# Side-chain replacements in a minibinder against Hanseniaspora ferroxidase

The target is a ferroxidase from Hanseniaspora.

Target sequence: MMLKTFRLTSAKHLLNRTNYNNVIKSQFHVKPVYKNKISAATSGVSIPKHILNLNPDLYDKKANLFLEDLTDQLETLSEDDPSFISSVDSAQGVVEFDLENVGTYVINKQPPNKQIWLSSPISGPFRFDYDSIKDNWISLRDENLDLLDHLNKEIKESSNNKYNLDF

Starting binder: SLTPEEEREAAEMTEALFERLRKRLERLARLKRRLKESEDDPAEREKLRARIRDAYERLEKLFEKMERFFAEVAEAMAQ

Structure prediction before any mutation:
Amino acid sequence: MMLKTFRLTSAKHLLNRTNYNNVIKSQFHVKPVYKNKISAATSGVSIPKHILNLNPDLYDKKANLFLEDLTDQLETLSEDDPSFISSVDSAQGVVEFDLENVGTYVINKQPPNKQIWLSSPISGPFRFDYDSIKDNWISLRDENLDLLDHLNKEIKESSNNKYNLDF
Amino acid sequence: SLTPEEEREAAEMTEALFERLRKRLERLARLKRRLKESEDDPAEREKLRARIRDAYERLEKLFEKMERFFAEVAEAMAQ
């Protein structure tokens, strides 16, 4: 008797409370932490025309798709192993996730620059441009380092090659 | 009946289960939206359909876990 009533009433009440708390948490935002030093190699790098002239609407579409694929993979990993990824939050063009015993990653859109910015607790800050020819996000300052490859390197290293991102 | 500590632990688990439910429902909503927006990309659609099946499977498992947990709480409260 009380078993059915308790389950139904408690679930409905808690769904409403959880939804409210979730809206509050989704307002996370983090300013990237930068080293103040600009490398001479970055100053001298020629920016390919297809990156320089990237259409803002294409930028926004591709950045959103990247962050959505990233979120899907991270949420799946967190569900499968909360002791590895303990938290994933995604809102308003920002993805934040915690690698247990490593630290907090922040990946965000930066629309004025048509970039994705990464703050890694392991490797620090990066800025990635969209390469519409290769369909990937690259750091011109870091010899065209690919964003997904870099994230995968750090996830593999932090999990003894147990986990990777696949998208 | 539950001790105050047991009530606190049950409340914490309840909140965690509903937070997980919210995230899984949001994931499913994103995947369905992307499927609707990908009419001209067969490879993307196949990927999205697989992820949607996984999202439904995870939701089903979560509902089963929640049902077991709430049955345990109700049984303990009846003692």
């Amino acid at each position: 008797m009380m078993l059915k009533t308790f389950r139904l009433t408690s679930a409905k009440h808690l769904l409403n409370r959880t939804n409210y708390n979730n809206v509050i948490k989704s307002q996370f935002h983090v300013k990237p932490v930068y080293k103040n030093k600009i490398s001479a190699a970055t100053s001298g790098v020629s920016i390919p025309k297809h990156i320089l002239n990237l259409n803002p609407d294409l930028y926004d579409k591709k950045a959103n798709l990247f962050l959505e694929d990233l979120t899907d993979q991270l949420e799946t990993l967190s569900e499968d192993d909360p002791s590895f990824i303990s938290s994933v939050d995604s809102a308003q063009g920002v993805v934040e996730f915690d690698l247990e015993n490593v630290g907090t990653y922040v990946i965000n859109k930066q629309p004025p620059n048509k970039q994705i910015w990464l703050s890694s607790p392991i490797s620090g800050p990066f800025r990635f441009d969209y390469d519409s020819i290769k369909d990937n996000w690259i750091s011109l300052r870091d010899e065209n380092l690919d964003l997904l490859d870099h994230l995968n390197k750090e996830i593999k290293e932090s999990s003894n090659n147990k986990y990777n991102l696949d998208f | 009946s539950l001790t105050p500590e047991e009530e606190r632990e049950a409340a914490e688990m309840t909140e965690a289960l509903f937070e997980r439910l919210r995230k899984r429902l949001e994931r499913l909503a994103r995947l369905k939206r992307r499927l609707k927006e990908s009419e001209d990309d067969p490879a993307e659609r196949e990927k999205l359909r697989a992820r949607i099946r996984d999202a439904y499977e995870r939701l089903e498992k979560l509902f089963e876990k929640m049902e077991r947990f709430f049955a345990e709480v109700a049984e303990a409260m009846a003692q």

All structures and effects here are computed, and none was measured in an experiment.

## A16->K and E19->F

Binder A16 and E19, in helix 1, make no lasting contact with the target. With both replaced, the binder is predicted to bind more readily, and this mutant becomes the working design. Neither new side chain engages the target, but the binder moves and its K23 gains a salt bridge to target E75, so the benefit may be indirect.

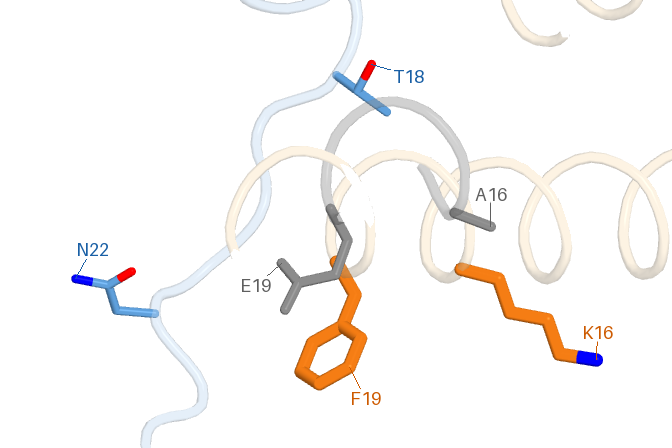
A16->K and E19->F near target T18 and N22, with old side chains gray, new ones orange and target residues blue. The close-ups each come from a single predicted structure, whose polar contacts are dashed; the text counts only contacts that most of the models share.

## T14->S and R34->K

Both sit in helix 1. T14 has no regular target partner, while R34 lies against target L65 and E68 and forms salt bridges with E68 and D69. The model suggests that the pair severely hinders recognition, so both are dropped. No reliable binding arrangement emerges. R34 is the likelier cause, given its contacts, but this mutant cannot separate the two.

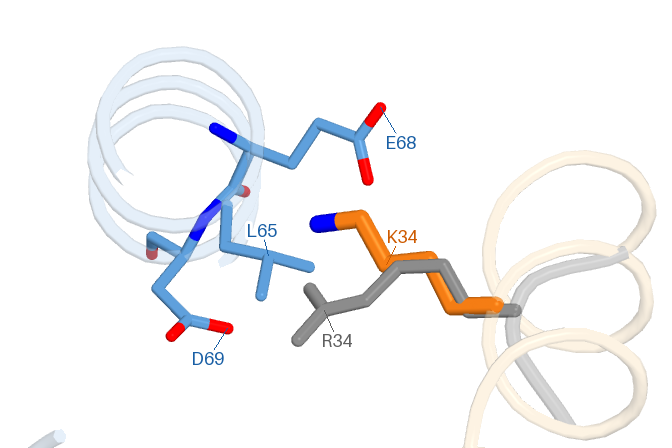
R34->K beside target L65, E68 and D69.

## K23->E and F63->R

Binder K23 pairs with target E75 and hydrogen-bonds to the backbone of V88; F63, in helix 2, is outside the interface. Predicted affinity ends up far lower, and the working design stands. E23 only grazes V88, and R63 finds no partner. A carboxylate would repel E75 and cannot donate that hydrogen bond, though R63 may share the blame.

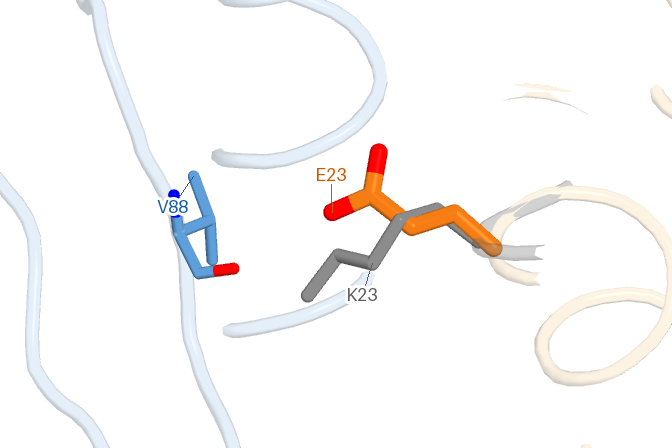
K23->E beside target V88.

## R27->K

Binder R27, in helix 1, forms a salt bridge with target D72. Against the working design, the computed outcome is strongly negative for binding, and arginine stays. The model cannot place this mutant with confidence. Since the charge is unchanged, arginine's longer reach and flat guanidinium group, which can hydrogen-bond to both oxygens of a carboxylate, probably matter.

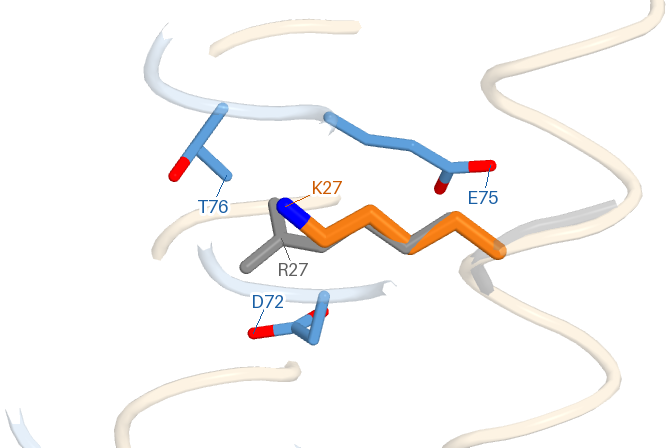
R27->K beside target D72, E75 and T76.

## E67->R

Binder E67, in helix 2, has no consistent target contact. With its charge reversed, the binder is expected to bind about as before, and the replacement is not kept. R67 reaches nothing either, suggesting that extra positive charge does little without an acidic partner.

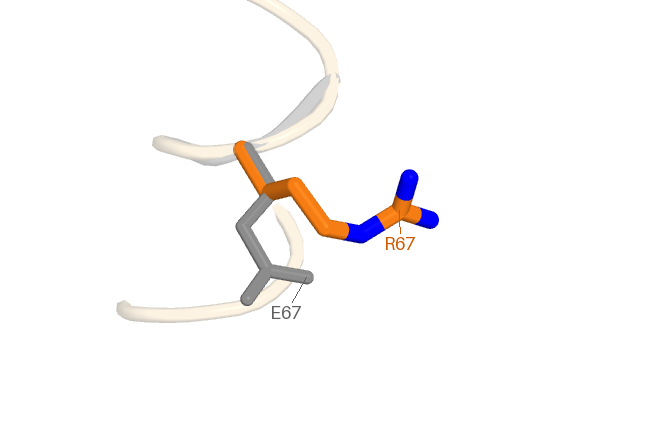
E67->R, with no target residue close enough to draw.

## R34->Y and R58->K

Binder R34 bridges target E68 and D69, while R58, in helix 2, rests on T76 and bridges E79 and D80. The model suggests that these replacements greatly impair recognition, and neither is kept. The binder docks differently, with Y34 against target K61 and L65, and K58 paired with D72. Losing the original salt bridges at both ends of the acidic patch probably lets it slip.

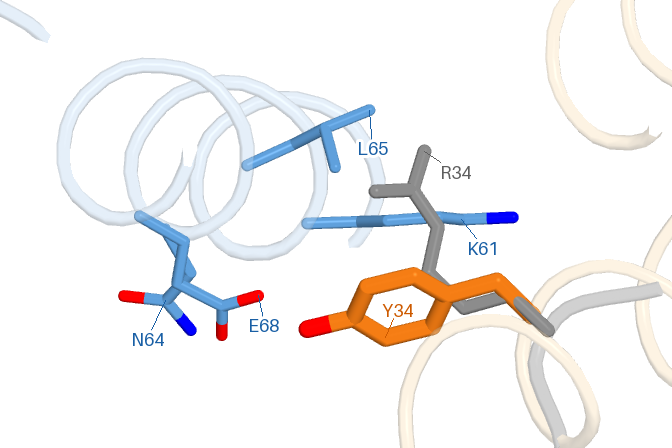
R34->Y beside target K61, N64, L65 and E68.

## R34->K

This time R34, the partner of target L65, E68 and D69, is replaced alone. Modelled affinity falls far below that of the working design, which keeps arginine. Again there is no dependable docking, so this replacement is enough to explain the earlier result with T14->S. Lysine's single amino group probably cannot span neighboring carboxylates as guanidinium does.

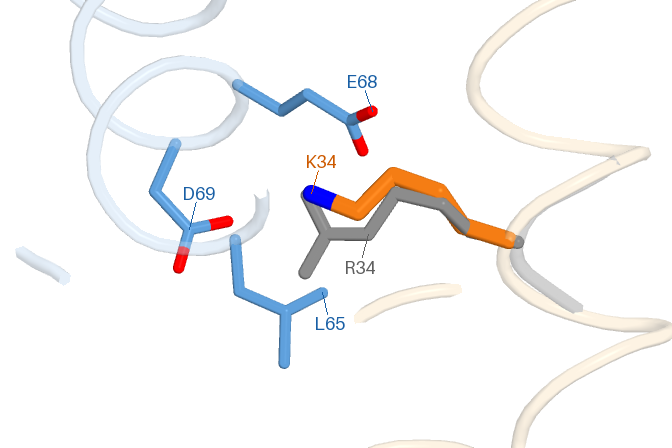
R34->K beside target L65, E68 and D69.

## E15->G and K65->E

Neither binder E15, in helix 1, nor K65, in helix 2, holds on to the target. The computed comparison comes out positive for binding, and both join the working design. The binder shifts, yet G15 and E65 also remain free of the target. The contacts do not explain the gain, and neither replacement can be credited alone.

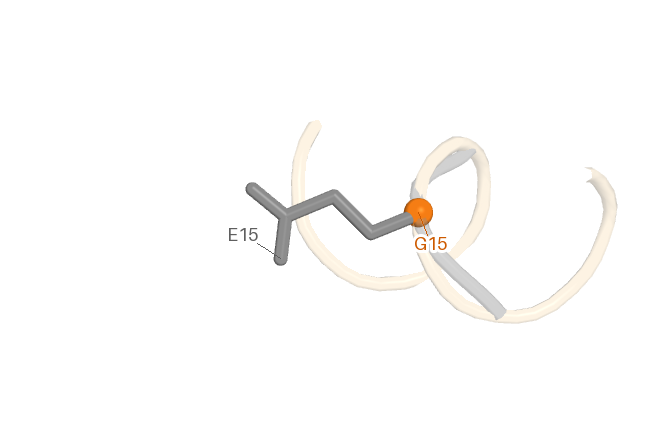
E15->G, with no target residue close enough to draw.

## R34->H and K47->H

Binder R34 pairs with target E68 and D69, and K47, in helix 2, also pairs with D69. With histidine at both, the binder is predicted to bind far less readily, so the mutant is discarded. Its position on the target is uncertain. Histidine is shorter and mostly uncharged at neutral pH, so it likely cannot sustain these salt bridges.

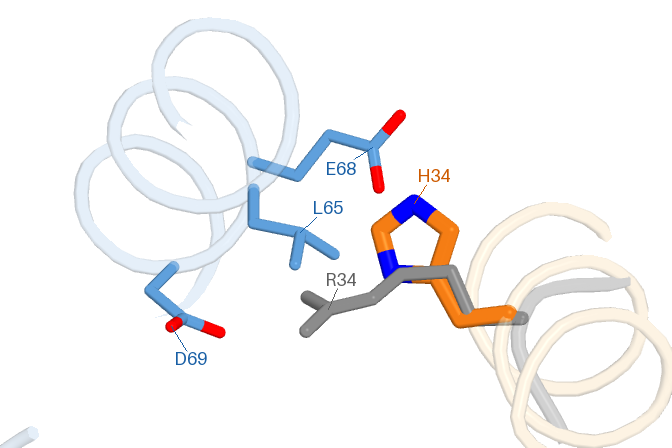
R34->H beside target L65, E68 and D69.

## R22->I

Binder R22, in helix 1, has no stable partner on the target. The model suggests that isoleucine hardly affects recognition, and the working design is unchanged. I22 makes no lasting contact either. Apparently this arginine, unlike those facing the acidic patch, is dispensable.

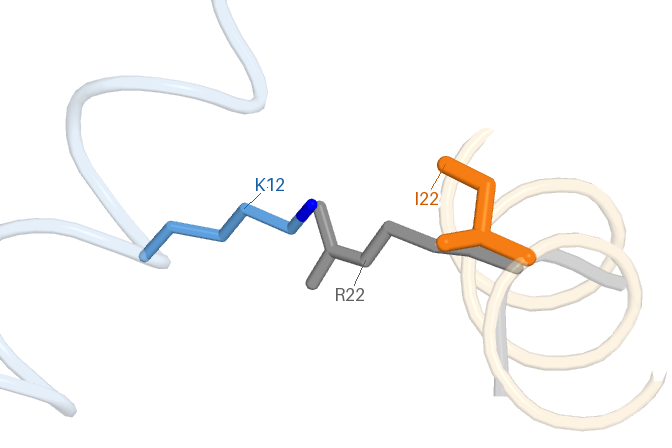
R22->I near target K12.

## E26->R and R58->K

Binder E26, in helix 1, stays clear of the target, whereas R58 engages T76, E79 and D80. Predicted affinity is much lower, and both replacements are dropped. R26 finds no partner, and K58 only brushes the former partners of R58. Binder R30 settles against target E68, but K23 loses its bridge to E75. Lysine may be too short at 58, although it is never tested alone.

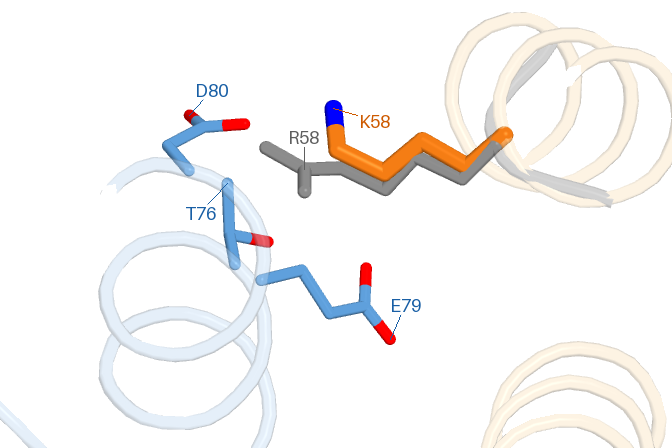
R58->K beside target T76, E79 and D80.

## E44->L

Binder E44, in helix 2, makes only glancing contact with target L65. The computed effect on binding is strongly negative, so glutamate stays. The binder moves, and L44 is no better engaged with L65. The contacts leave this large loss unexplained.

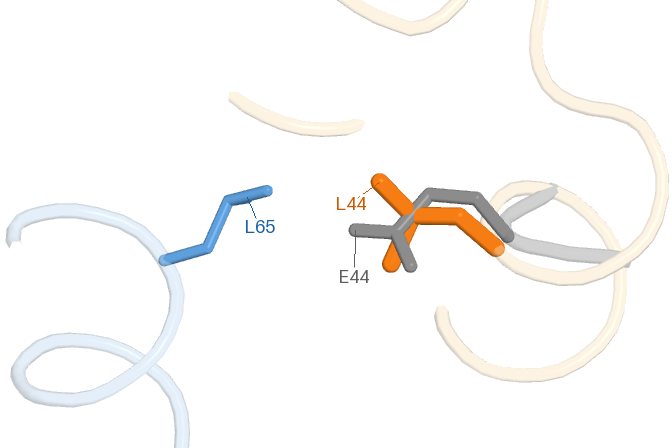
E44->L beside target L65.

## R34->N and E44->D

Binder R34 bridges target E68 and D69, and E44 skims L65. This mutant is expected to bind much less readily and is set aside. N34 touches and hydrogen-bonds to E68, while D44 loses contact. Binder R51 presses closer to D69 and D72, but K23 and R33 lose their bridges to E75 and E68. A neutral amide is probably a poor substitute for arginine, though D44 may also contribute.

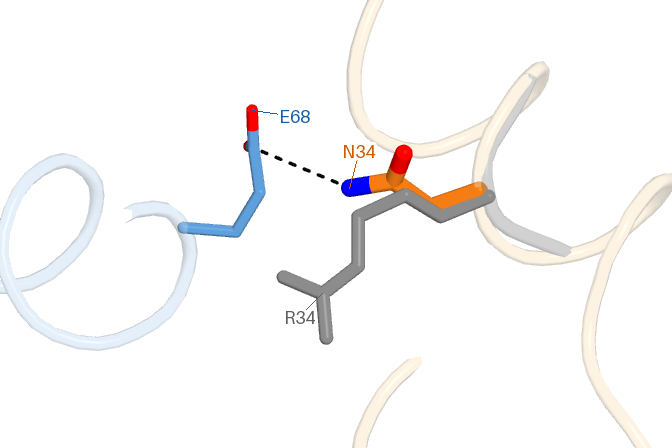
R34->N beside target E68.

## L31->N

Binder L31, in helix 1, just reaches target D72. The model suggests that asparagine enhances recognition, and it enters the working design. N31 hydrogen-bonds to D72, and the binder settles with R27 against target T76, R30 against E68 and R34 against L65. The likely reason is that an amide can donate a hydrogen bond to the carboxylate, which leucine cannot.

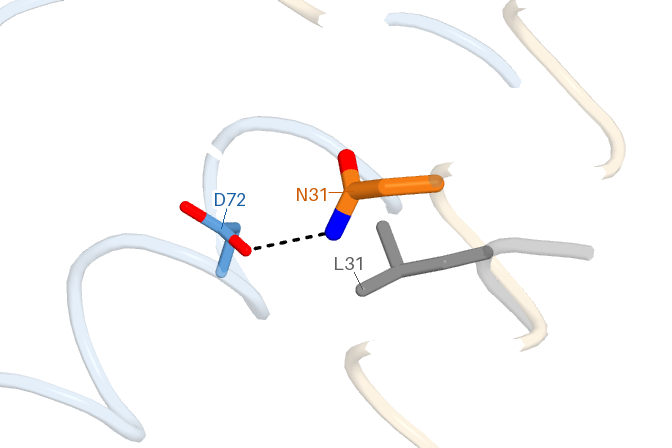
L31->N beside target D72.

## K23->F and D54->E

Binder K23 links target E75 and the V88 backbone, while D54, in helix 2, lightly touches T76. Modelled affinity drops sharply, and neither replacement is kept. F23 and E54 merely brush V88 and T76, respectively, and binder R27 and R58 no longer rest on T76. Like glutamate earlier, phenylalanine cannot supply lysine's polar bonds, which plausibly explains part of the loss.

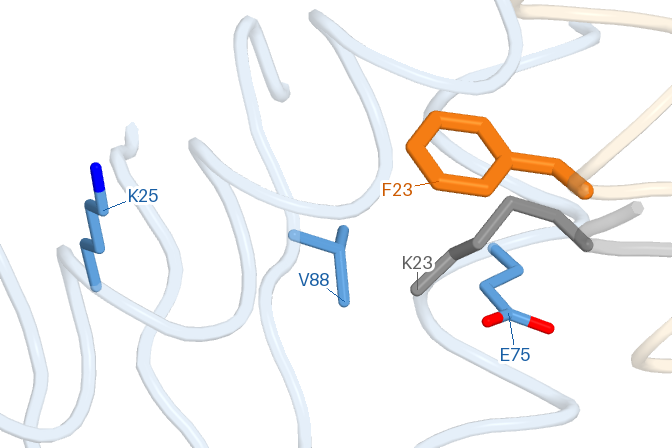
K23->F beside target K25, E75 and V88.

## M13->I

Binder M13, in helix 1, has no persistent target contact. The computed outcome is essentially flat for binding, and methionine stays. I13 does nestle against target F6, but this hydrophobic contact, away from the acidic patch, seems to add little.

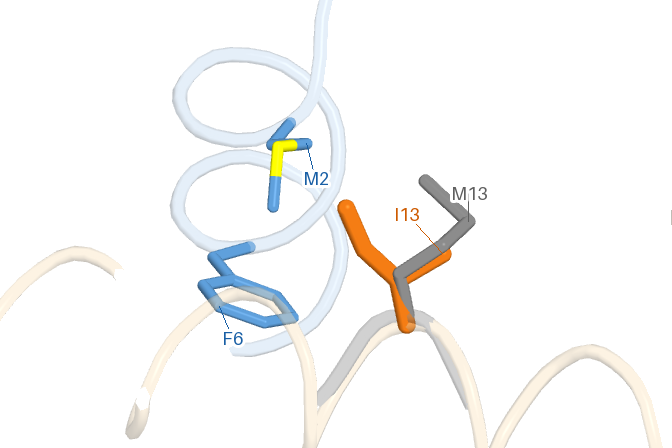
M13->I near target M2 and F6.

## What this target wants from a binder

The best design carries E15->G, A16->K, E19->F, L31->N and K65->E. It is predicted to bind far better than the start, with a confidently modelled interface.

Final binder: SLTPEEEREAAEMTGKLFFRLRKRLERLARNKRRLKESEDDPAEREKLRARIRDAYERLEKLFEEMERFFAEVAEAMAQ

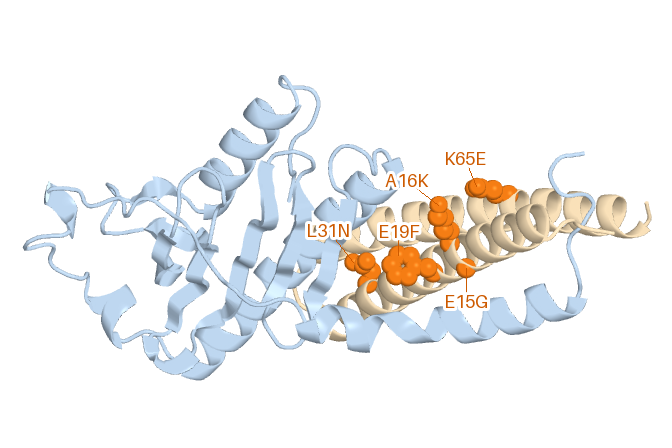
The final complex, with the target pale blue, the binder pale orange and side chains that differ from the start as orange spheres.

The predictions favor long, positive side chains along the target's acidic helix. In binder helix 1, K23 pairs with E75 and the V88 backbone, R24 with E79, R27 with D72, R30 with E75, R33 with E68, and R34 with E68 and D69. In helix 2, K47 pairs with D69, R51 with D69 and D72, and R58 with E79 and D80.

The evidence for arginine is clearest at 27 and 34, where lysine alone causes a large predicted loss. K23, K47 and R58 also look worth keeping, though they change only alongside other replacements, and the remaining arginines in this network are untested. Position 31 favors asparagine, a hydrogen-bond donor for target D72, over leucine.

The predictions argue against shortening, neutralizing or reversing the charged side chains in this network. They also disfavor leucine at binder position 44, even though E44 ends up near the like charge of target D69. Away from the patch, extra positive charge at 67 or a hydrophobic contact at 13 brings no clear predicted gain, while the helpful pairs at 16 and 19 and at 15 and 65 seem to act indirectly.